Student: What is the target, and where does the binder sit?

Tutor: It is a four-helix bundle protein from the Patescibacteria group. The site is a mostly helical surface where leucines and tyrosines lie among charged residues. All structures and binding outcomes here are computed predictions, not measurements.

Student: The target sequence is MGGYQNLLVYQLAITIFDLTVIFCNQNIDKKSRTHDQMVQAGRSGKQNIAEGSLEKSLKSYIKLIGVSRGSFGELLEDYKDYLRQNNLSLWSKEDPKVNHIRSIRESSNLPNWANSPNSPYAQYLDKPENFANLLVVLLYKENYLLDQLNRSLEDKFVKEGGYTENLFKKRLEQRRI

The starting binder, our first baseline, is DDDDDDDDYDDMKAIFMEFLEKYENGELTAEEFEAEVREAFADDPNPDDVELFLDIFQIIRAH

Modelled complex:
Amino acid sequence: MGGYQNLLVYQLAITIFDLTVIFCNQNIDKKSRTHDQMVQAGRSGKQNIAEGSLEKSLKSYIKLIGVSRGSFGELLEDYKDYLRQNNLSLWSKEDPKVNHIRSIRESSNLPNWANSPNSPYAQYLDKPENFANLLVVLLYKENYLLDQLNRSLEDKFVKEGGYTENLFKKRLEQRRI
Amino acid sequence: DDDDDDDDYDDMKAIFMEFLEKYENGELTAEEFEAEVREAFADDPNPDDVELFLDIFQIIRAH
Repeated sequence: MGGYQNLLVYQLAITIFDLTVIFCNQNIDKKSRTHDQMVQAGRSGKQNIAEGSLEKSLKSYIKLIGVSRGSFGELLEDYKDYLRQNNLSLWSKEDPKVNHIRSIRESSNLPNWANSPNSPYAQYLDKPENFANLLVVLLYKENYLLDQLNRSLEDKFVKEGGYTENLFKKRLEQRRI
Repeated sequence: DDDDDDDDYDDMKAIFMEFLEKYENGELTAEEFEAEVREAFADDPNPDDVELFLDIFQIIRAH
């Protein structure tokens, strides 16, 4: 049954949440509402994927993935705001650092691996510009994956609804009414 | 904005749904399904696409 822990979207969500806690502790005033709001958005994004996996129906799963997507959408804007408000640069899609981050395969079988000294993310954590851009890239990746996940699940759910409806119509026609 | 992402994804989704239908009809085991999906998308430049489709399969099987 080892369900949602193996999903790519969940493993990346753990990385985003763990790194957001570290980012906020290093770079955001602990007394600021922004600190709590960013940490909570990361937590909510991760938790709704886990809760969605425990639901009995596909419709409920789609709904909770949508809530997760919303939380990570808010968090993405928080990192972009941080960069803008601190006169830091948002990296372009063509930046070699962006390409490097996009190529990293999640390996979250190890506890706290994203923060380990040997993590492929480690080189980005010291400077606030690099750290915020790391999270921007990871959040674009997560948001893409969640969007495609929900598209595919919604299409499956619609096809099942149509199948059931057709069976019902077939039975009515056979009864000559 | 109209950069063909929808067309590429739709093509891959159609192939995935064809294999999913075979799995649901009993023509493929879960292991055979995974092997077929990995083979069909082996040349995809983005390895996350394959893993995403396998996530979708896992979710559908669980529900």

What happens with Glu51→Asp + Asp55→Gly? In the binder's third helix, Glu51 touches target Leu8, while Asp55 touches Leu7 and Leu8 and hydrogen-bonds to the Leu8 backbone.

Tutor: Predicted affinity is essentially unchanged, so the baseline stays. Asp51 still reaches Leu8, but Gly55 only grazes Leu7. The lost hydrogen bond seems dispensable in this pairing.

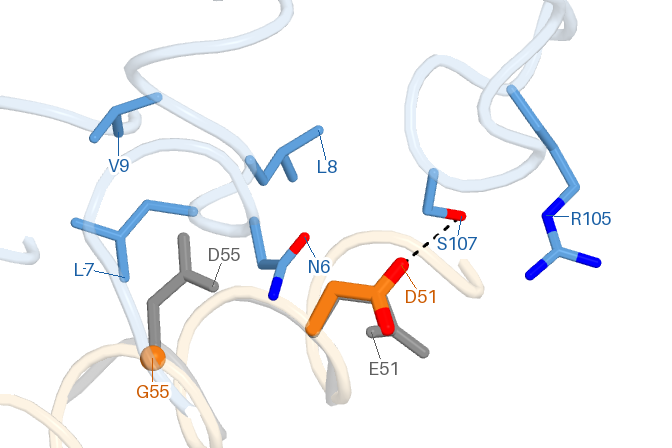
Glu51→Asp + Asp55→Gly near target Leu7 and Leu8, with old side chains gray, new ones orange and target residues blue. Dashes in these pictures mark polar contacts in a single prediction; the discussion ignores those that don't recur across predictions.

Student: And Asp55→Glu + Ile56→Ala? Ile56 rests against target Ser152.

Tutor: This mutant underperforms in silico, with no reliable placement on the target. Glutamate may be too long, or alanine may leave a gap.

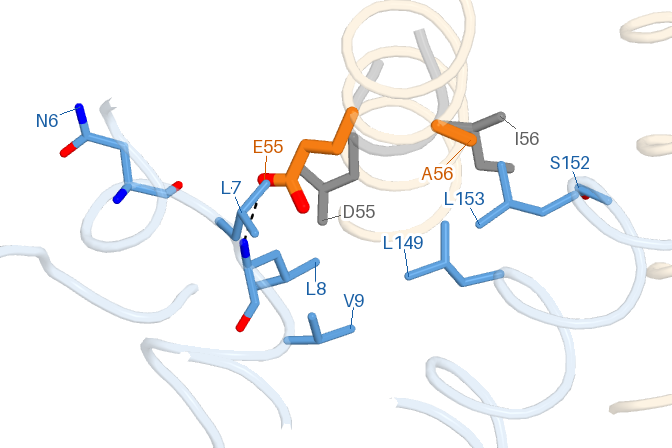
Asp55→Glu + Ile56→Ala near target Leu7, Leu8 and Ser152.

Student: What about Asp48→Leu + Gln58→Asn? Asp48 touches target Leu8 and salt-bridges to Lys141; Gln58 meets Leu7 and the Gly3 backbone.

Tutor: It is predicted to bind about as well, and is not kept. The binder shifts, with Leu48 against target Lys141, Tyr144 and Leu145 and Asn58 hardly reaching Leu7. New packing may offset the lost polar contacts.

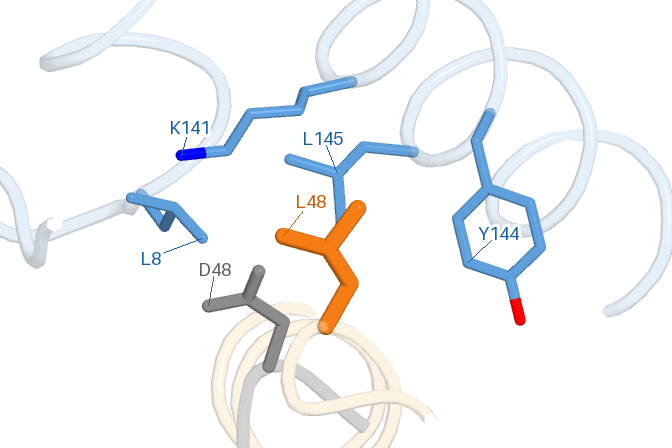
Asp48→Leu near target Leu8, Lys141, Tyr144 and Leu145.

Student: How does Lys13→Tyr + Asp55→Asn fare? Lys13, in the first helix, pairs with target Asp155 but lies near the positive Arg151.

Tutor: Predicted affinity is lower. No dependable pose emerges to explain why, and either swap could be responsible.

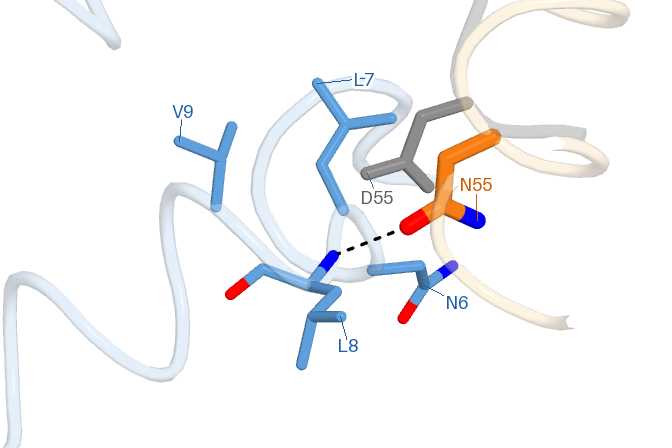
Asp55→Asn near target Leu7 and Leu8.

Student: Consider Ile60→Phe + His63→Arg. Ile60 touches target Lys156. The terminal His63 bonds to the Glu55 backbone and contacts Lys56, Ser57 and Tyr61.

Tutor: The pair is predicted to bind more tightly and becomes the baseline. Phe60 spans target Ser152 and Lys156, while Arg63 hydrogen-bonds to the backbone of Glu55, Lys56 and Ser57. A broader ring and a long hydrogen-bond donor could both contribute.

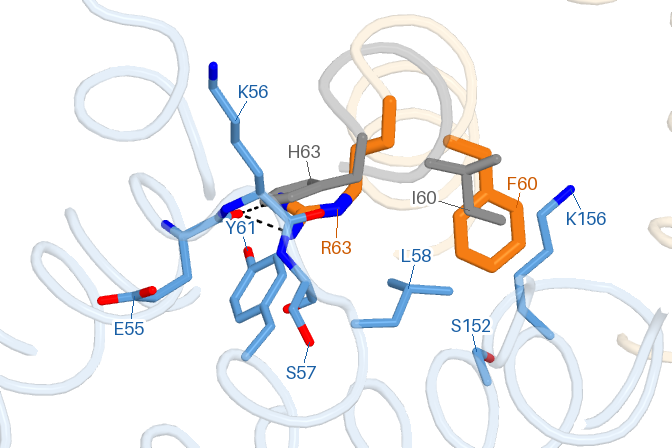
Ile60→Phe + His63→Arg near target Glu55, Lys56, Ser57, Ser152 and Lys156.

Student: What of Asp2→Tyr? Asp2, in the binder's opening loop, salt-bridges to target Lys93.

Tutor: It outperforms in silico and is carried forward. Tyr2 lies against target Lys93, Val98, Val137 and Tyr140 and bonds to the Trp91 backbone, while binder Asp4 and Asp5 pair with Lys93 and Arg102. The ring probably covers nonpolar surface that aspartate cannot.

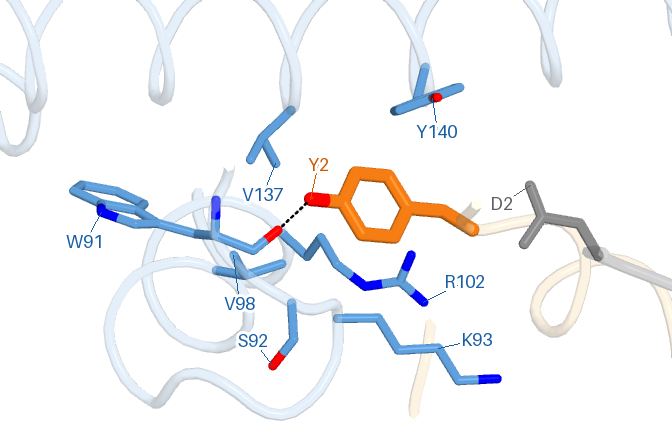
Asp2→Tyr near target Trp91, Lys93, Val98 and Tyr140, with the old binder overlaid on the new pose.

Student: And Tyr9→Lys + Phe60→Tyr? Tyr9 lies on target Tyr144 and Gln148, Phe60 on Ser152 and Lys156.

Tutor: Predicted affinity is far lower, and the pose is uncertain. Losing the ring at 9 may hurt, as may adding a hydroxyl at 60.

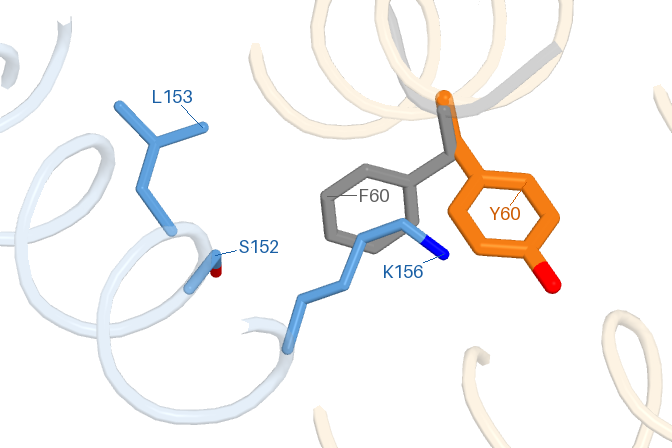
Phe60→Tyr near target Ser152, Leu153 and Lys156, with the mutant overlaid on the earlier pose.

Student: What about Tyr9→Ser + Leu52→Thr? Leu52 sits against target Leu145 and Gln148.

Tutor: The mutant is predicted to bind much more weakly. Ser9 hydrogen-bonds to target Arg151, and Thr52 touches Tyr144, Leu145 and Gln148, but the salt bridges from binder Asp4 and Asp5 disappear. Both smaller, polar side chains likely bury less surface.

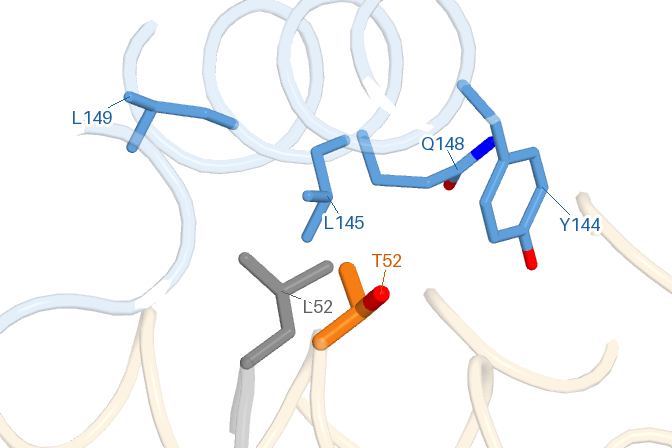
Leu52→Thr near target Tyr144, Leu145 and Gln148.

Student: Take Ile59→Lys. Ile59 nestles against target Leu7 and Tyr61.

Tutor: That underperforms badly in silico, without a trustworthy pose. Burying a charge in this hydrophobic patch is probably costly.

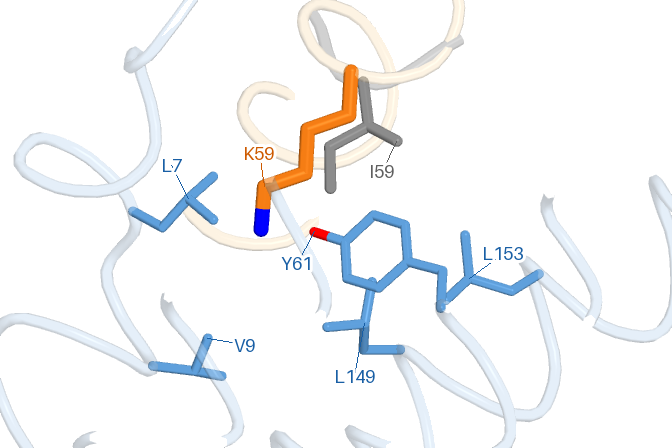
Ile59→Lys near target Leu7, Tyr61 and Leu149, with the mutant overlaid on the earlier pose.

Student: And Asp55→Tyr alone? Asp55 currently touches target Leu7 and bonds to the Leu8 backbone.

Tutor: Predicted affinity is much lower, with no settled placement. Since glycine is tolerated in an earlier mutant, crowding seems likelier than the missing hydrogen bond. That could also fit glutamate, though not the aspartate-sized asparagine, and both come with another swap.

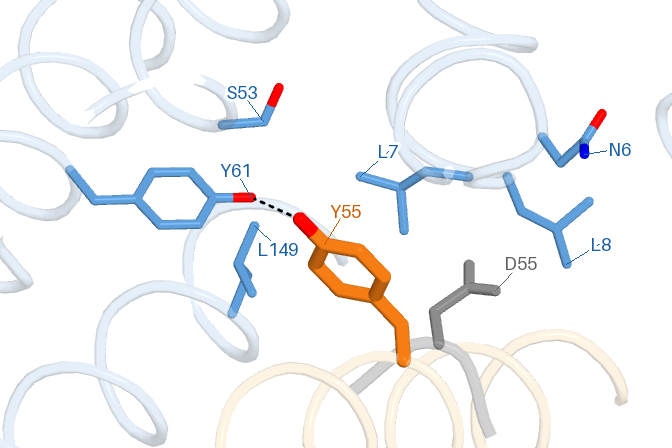
Asp55→Tyr near target Leu7, Leu8 and Tyr61.

Student: How about Tyr9→Trp + Asp49→Asn? Tyr9 contacts target Tyr144 and Gln148, and Asp49 hydrogen-bonds to Tyr144.

Tutor: Predicted affinity is higher, giving a new baseline. Trp9 both leans on and hydrogen-bonds to Gln148; Asn49 keeps the Tyr144 bond and adds packing. The lysine and serine mutants also suggest that position 9 suits a ring, though none isolates it.

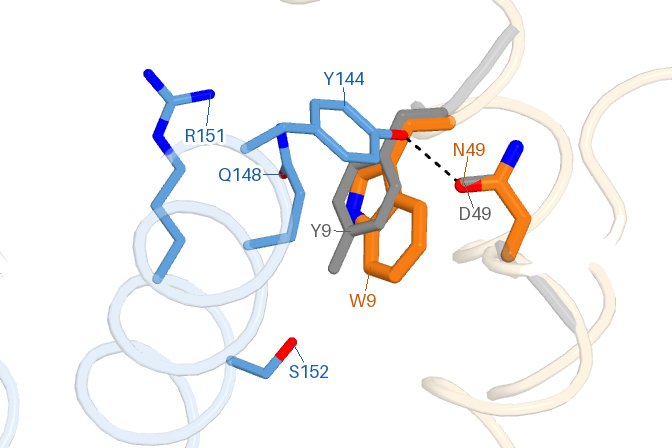
Tyr9→Trp + Asp49→Asn near target Tyr144 and Gln148.

Student: What does Asp3→Gln + Leu52→Ser do? Asp3 has no lasting target contact, and Leu52 touches Leu145.

Tutor: It is predicted to bind far more weakly. Gln3 reaches target Arg102 and Tyr144, but Ser52 only brushes Leu145 and Gln148. Together with the threonine mutant, this suggests that position 52 needs hydrophobic bulk.

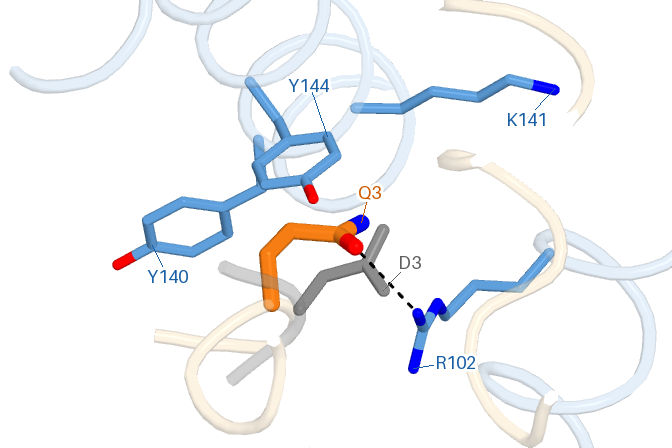
Asp3→Gln near target Arg102 and Tyr144.

Student: And Asp6→Arg + Lys13→Tyr? Asp6 now just skims target Tyr144, and Lys13 salt-bridges to Asp155.

Tutor: This outperforms in silico and becomes the baseline. Arg6 lies on target Tyr144 and pairs with Asp147, despite the positive Arg69 nearby. Tyr13 covers Ser152 and Asp155, hydrogen-bonding to the latter. Either swap may help. Tyrosine's acceptance here casts suspicion on Asn55 in the earlier pairing, although the baseline differs.

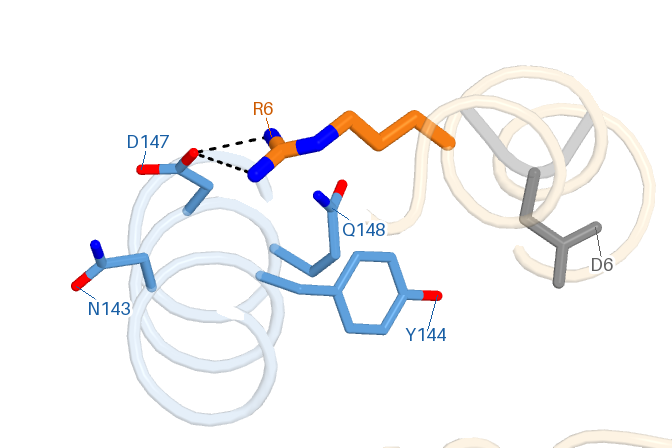
Asp6→Arg near target Tyr144 and Asp147.

Student: What about Asp4→Glu + Asp5→Pro? Asp4 no longer holds a steady contact; Asp5 pairs with target Arg102 and touches Tyr144.

Tutor: Predicted affinity is lower. Glu4 scarcely meets Tyr144, Pro5 has no consistent partner, and binder Arg6 loses its bridge to Asp147. Removing the charge at 5 may loosen this end of the helix.

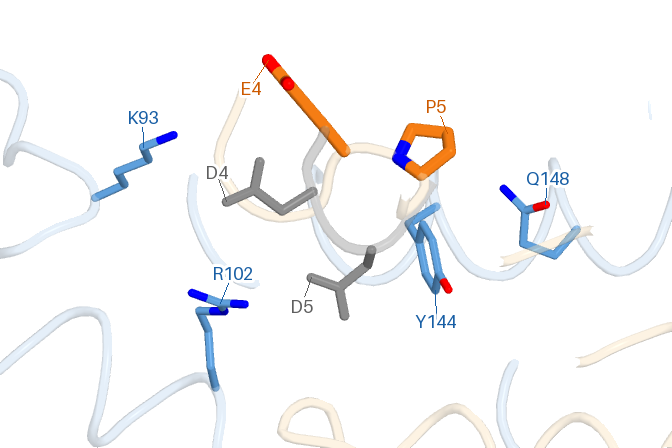
Asp4→Glu + Asp5→Pro near target Arg102 and Tyr144.

Student: And Asp8→Glu, where the aspartate makes no stable target contact?

Tutor: It performs about equally in silico, so the baseline stands. Glu8 also stays clear of the target. Binder Arg6 moves from Asp147 toward Arg151, hinting that its salt bridge is not essential.

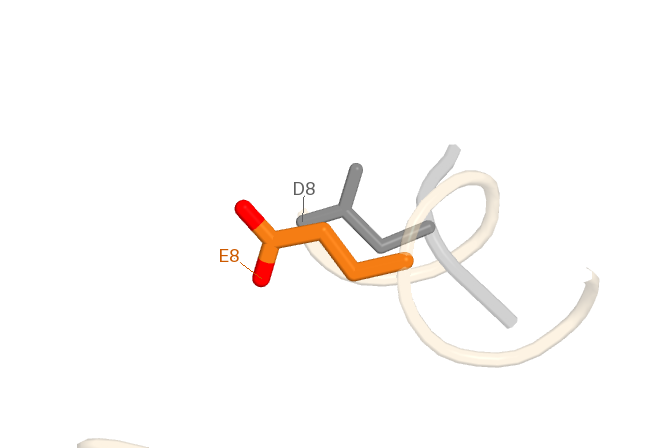
Asp8→Glu, with no target residue close enough to draw.

Student: What of Asp5→Val + Arg63→Ile? Asp5 pairs with target Arg102; Arg63 touches Tyr61 and bonds to the backbone of Ser53, Glu55 and Lys56.

Tutor: The mutant is predicted to bind more weakly. Val5 keeps the Tyr144 contact without the salt bridge, and Ile63 touches only Leu58. Neither side chain can hydrogen-bond, which plausibly explains the drop.

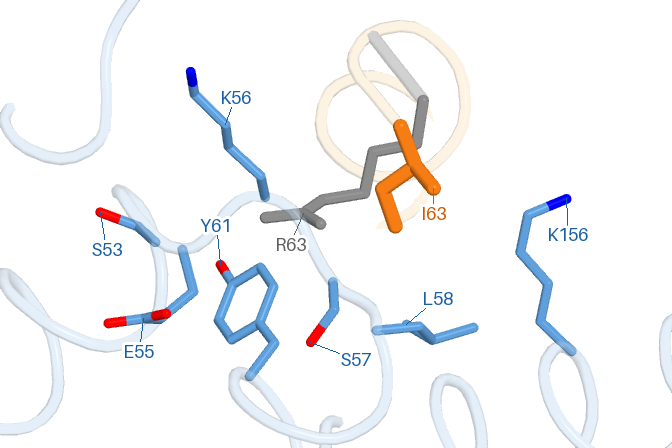
Arg63→Ile near target Ser53, Glu55, Lys56 and Leu58.

Student: Which design is best overall?

Tutor: The one carrying Asp2→Tyr + Asp6→Arg + Tyr9→Trp + Lys13→Tyr + Asp49→Asn + Ile60→Phe + His63→Arg. It is predicted to bind far more tightly than the start, with a confidently modelled interface.

Its sequence is DYDDDRDDWDDMYAIFMEFLEKYENGELTAEEFEAEVREAFADDPNPDNVELFLDIFQIFRAR

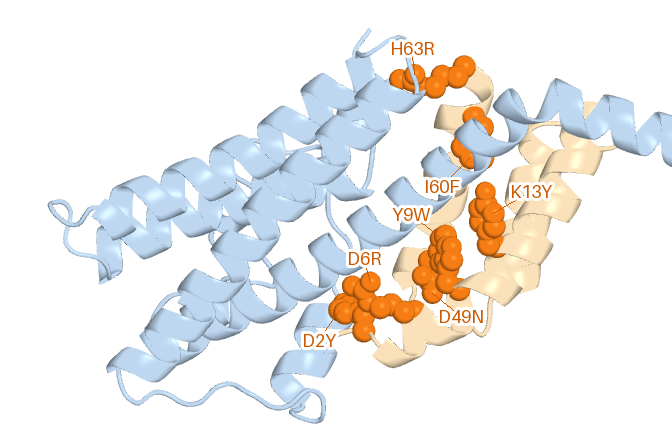
The final complex, with the target pale blue, the binder pale orange and side chains that differ from the start as orange spheres.

Student: So what does this target want from a binder?

Tutor: The predictions favor a hydrophobic center: binder Leu52 against target Leu145, and Ile59 against Leu7 and Tyr61. Around it they favor rings, with binder Tyr2 now by target Tyr140 and Tyr144, Trp9 on Gln148, Tyr13 on Asp155, and Phe60 on Ser152 and Lys156.

Polar partners complete the interface: binder Asp5 with target Arg102, Arg6 with Asp147, Asn49 with Tyr144, and Arg63 with the backbone around Glu55. Apart from Tyr2, the retained swaps come in pairs, so their individual worth is uncertain.

The predictions argue against a charge at binder position 59 or a bulky side chain at 55. More tentatively, they disfavor small polar residues at 52, losing the ring at 9, and nonpolar replacements at 5 and 63.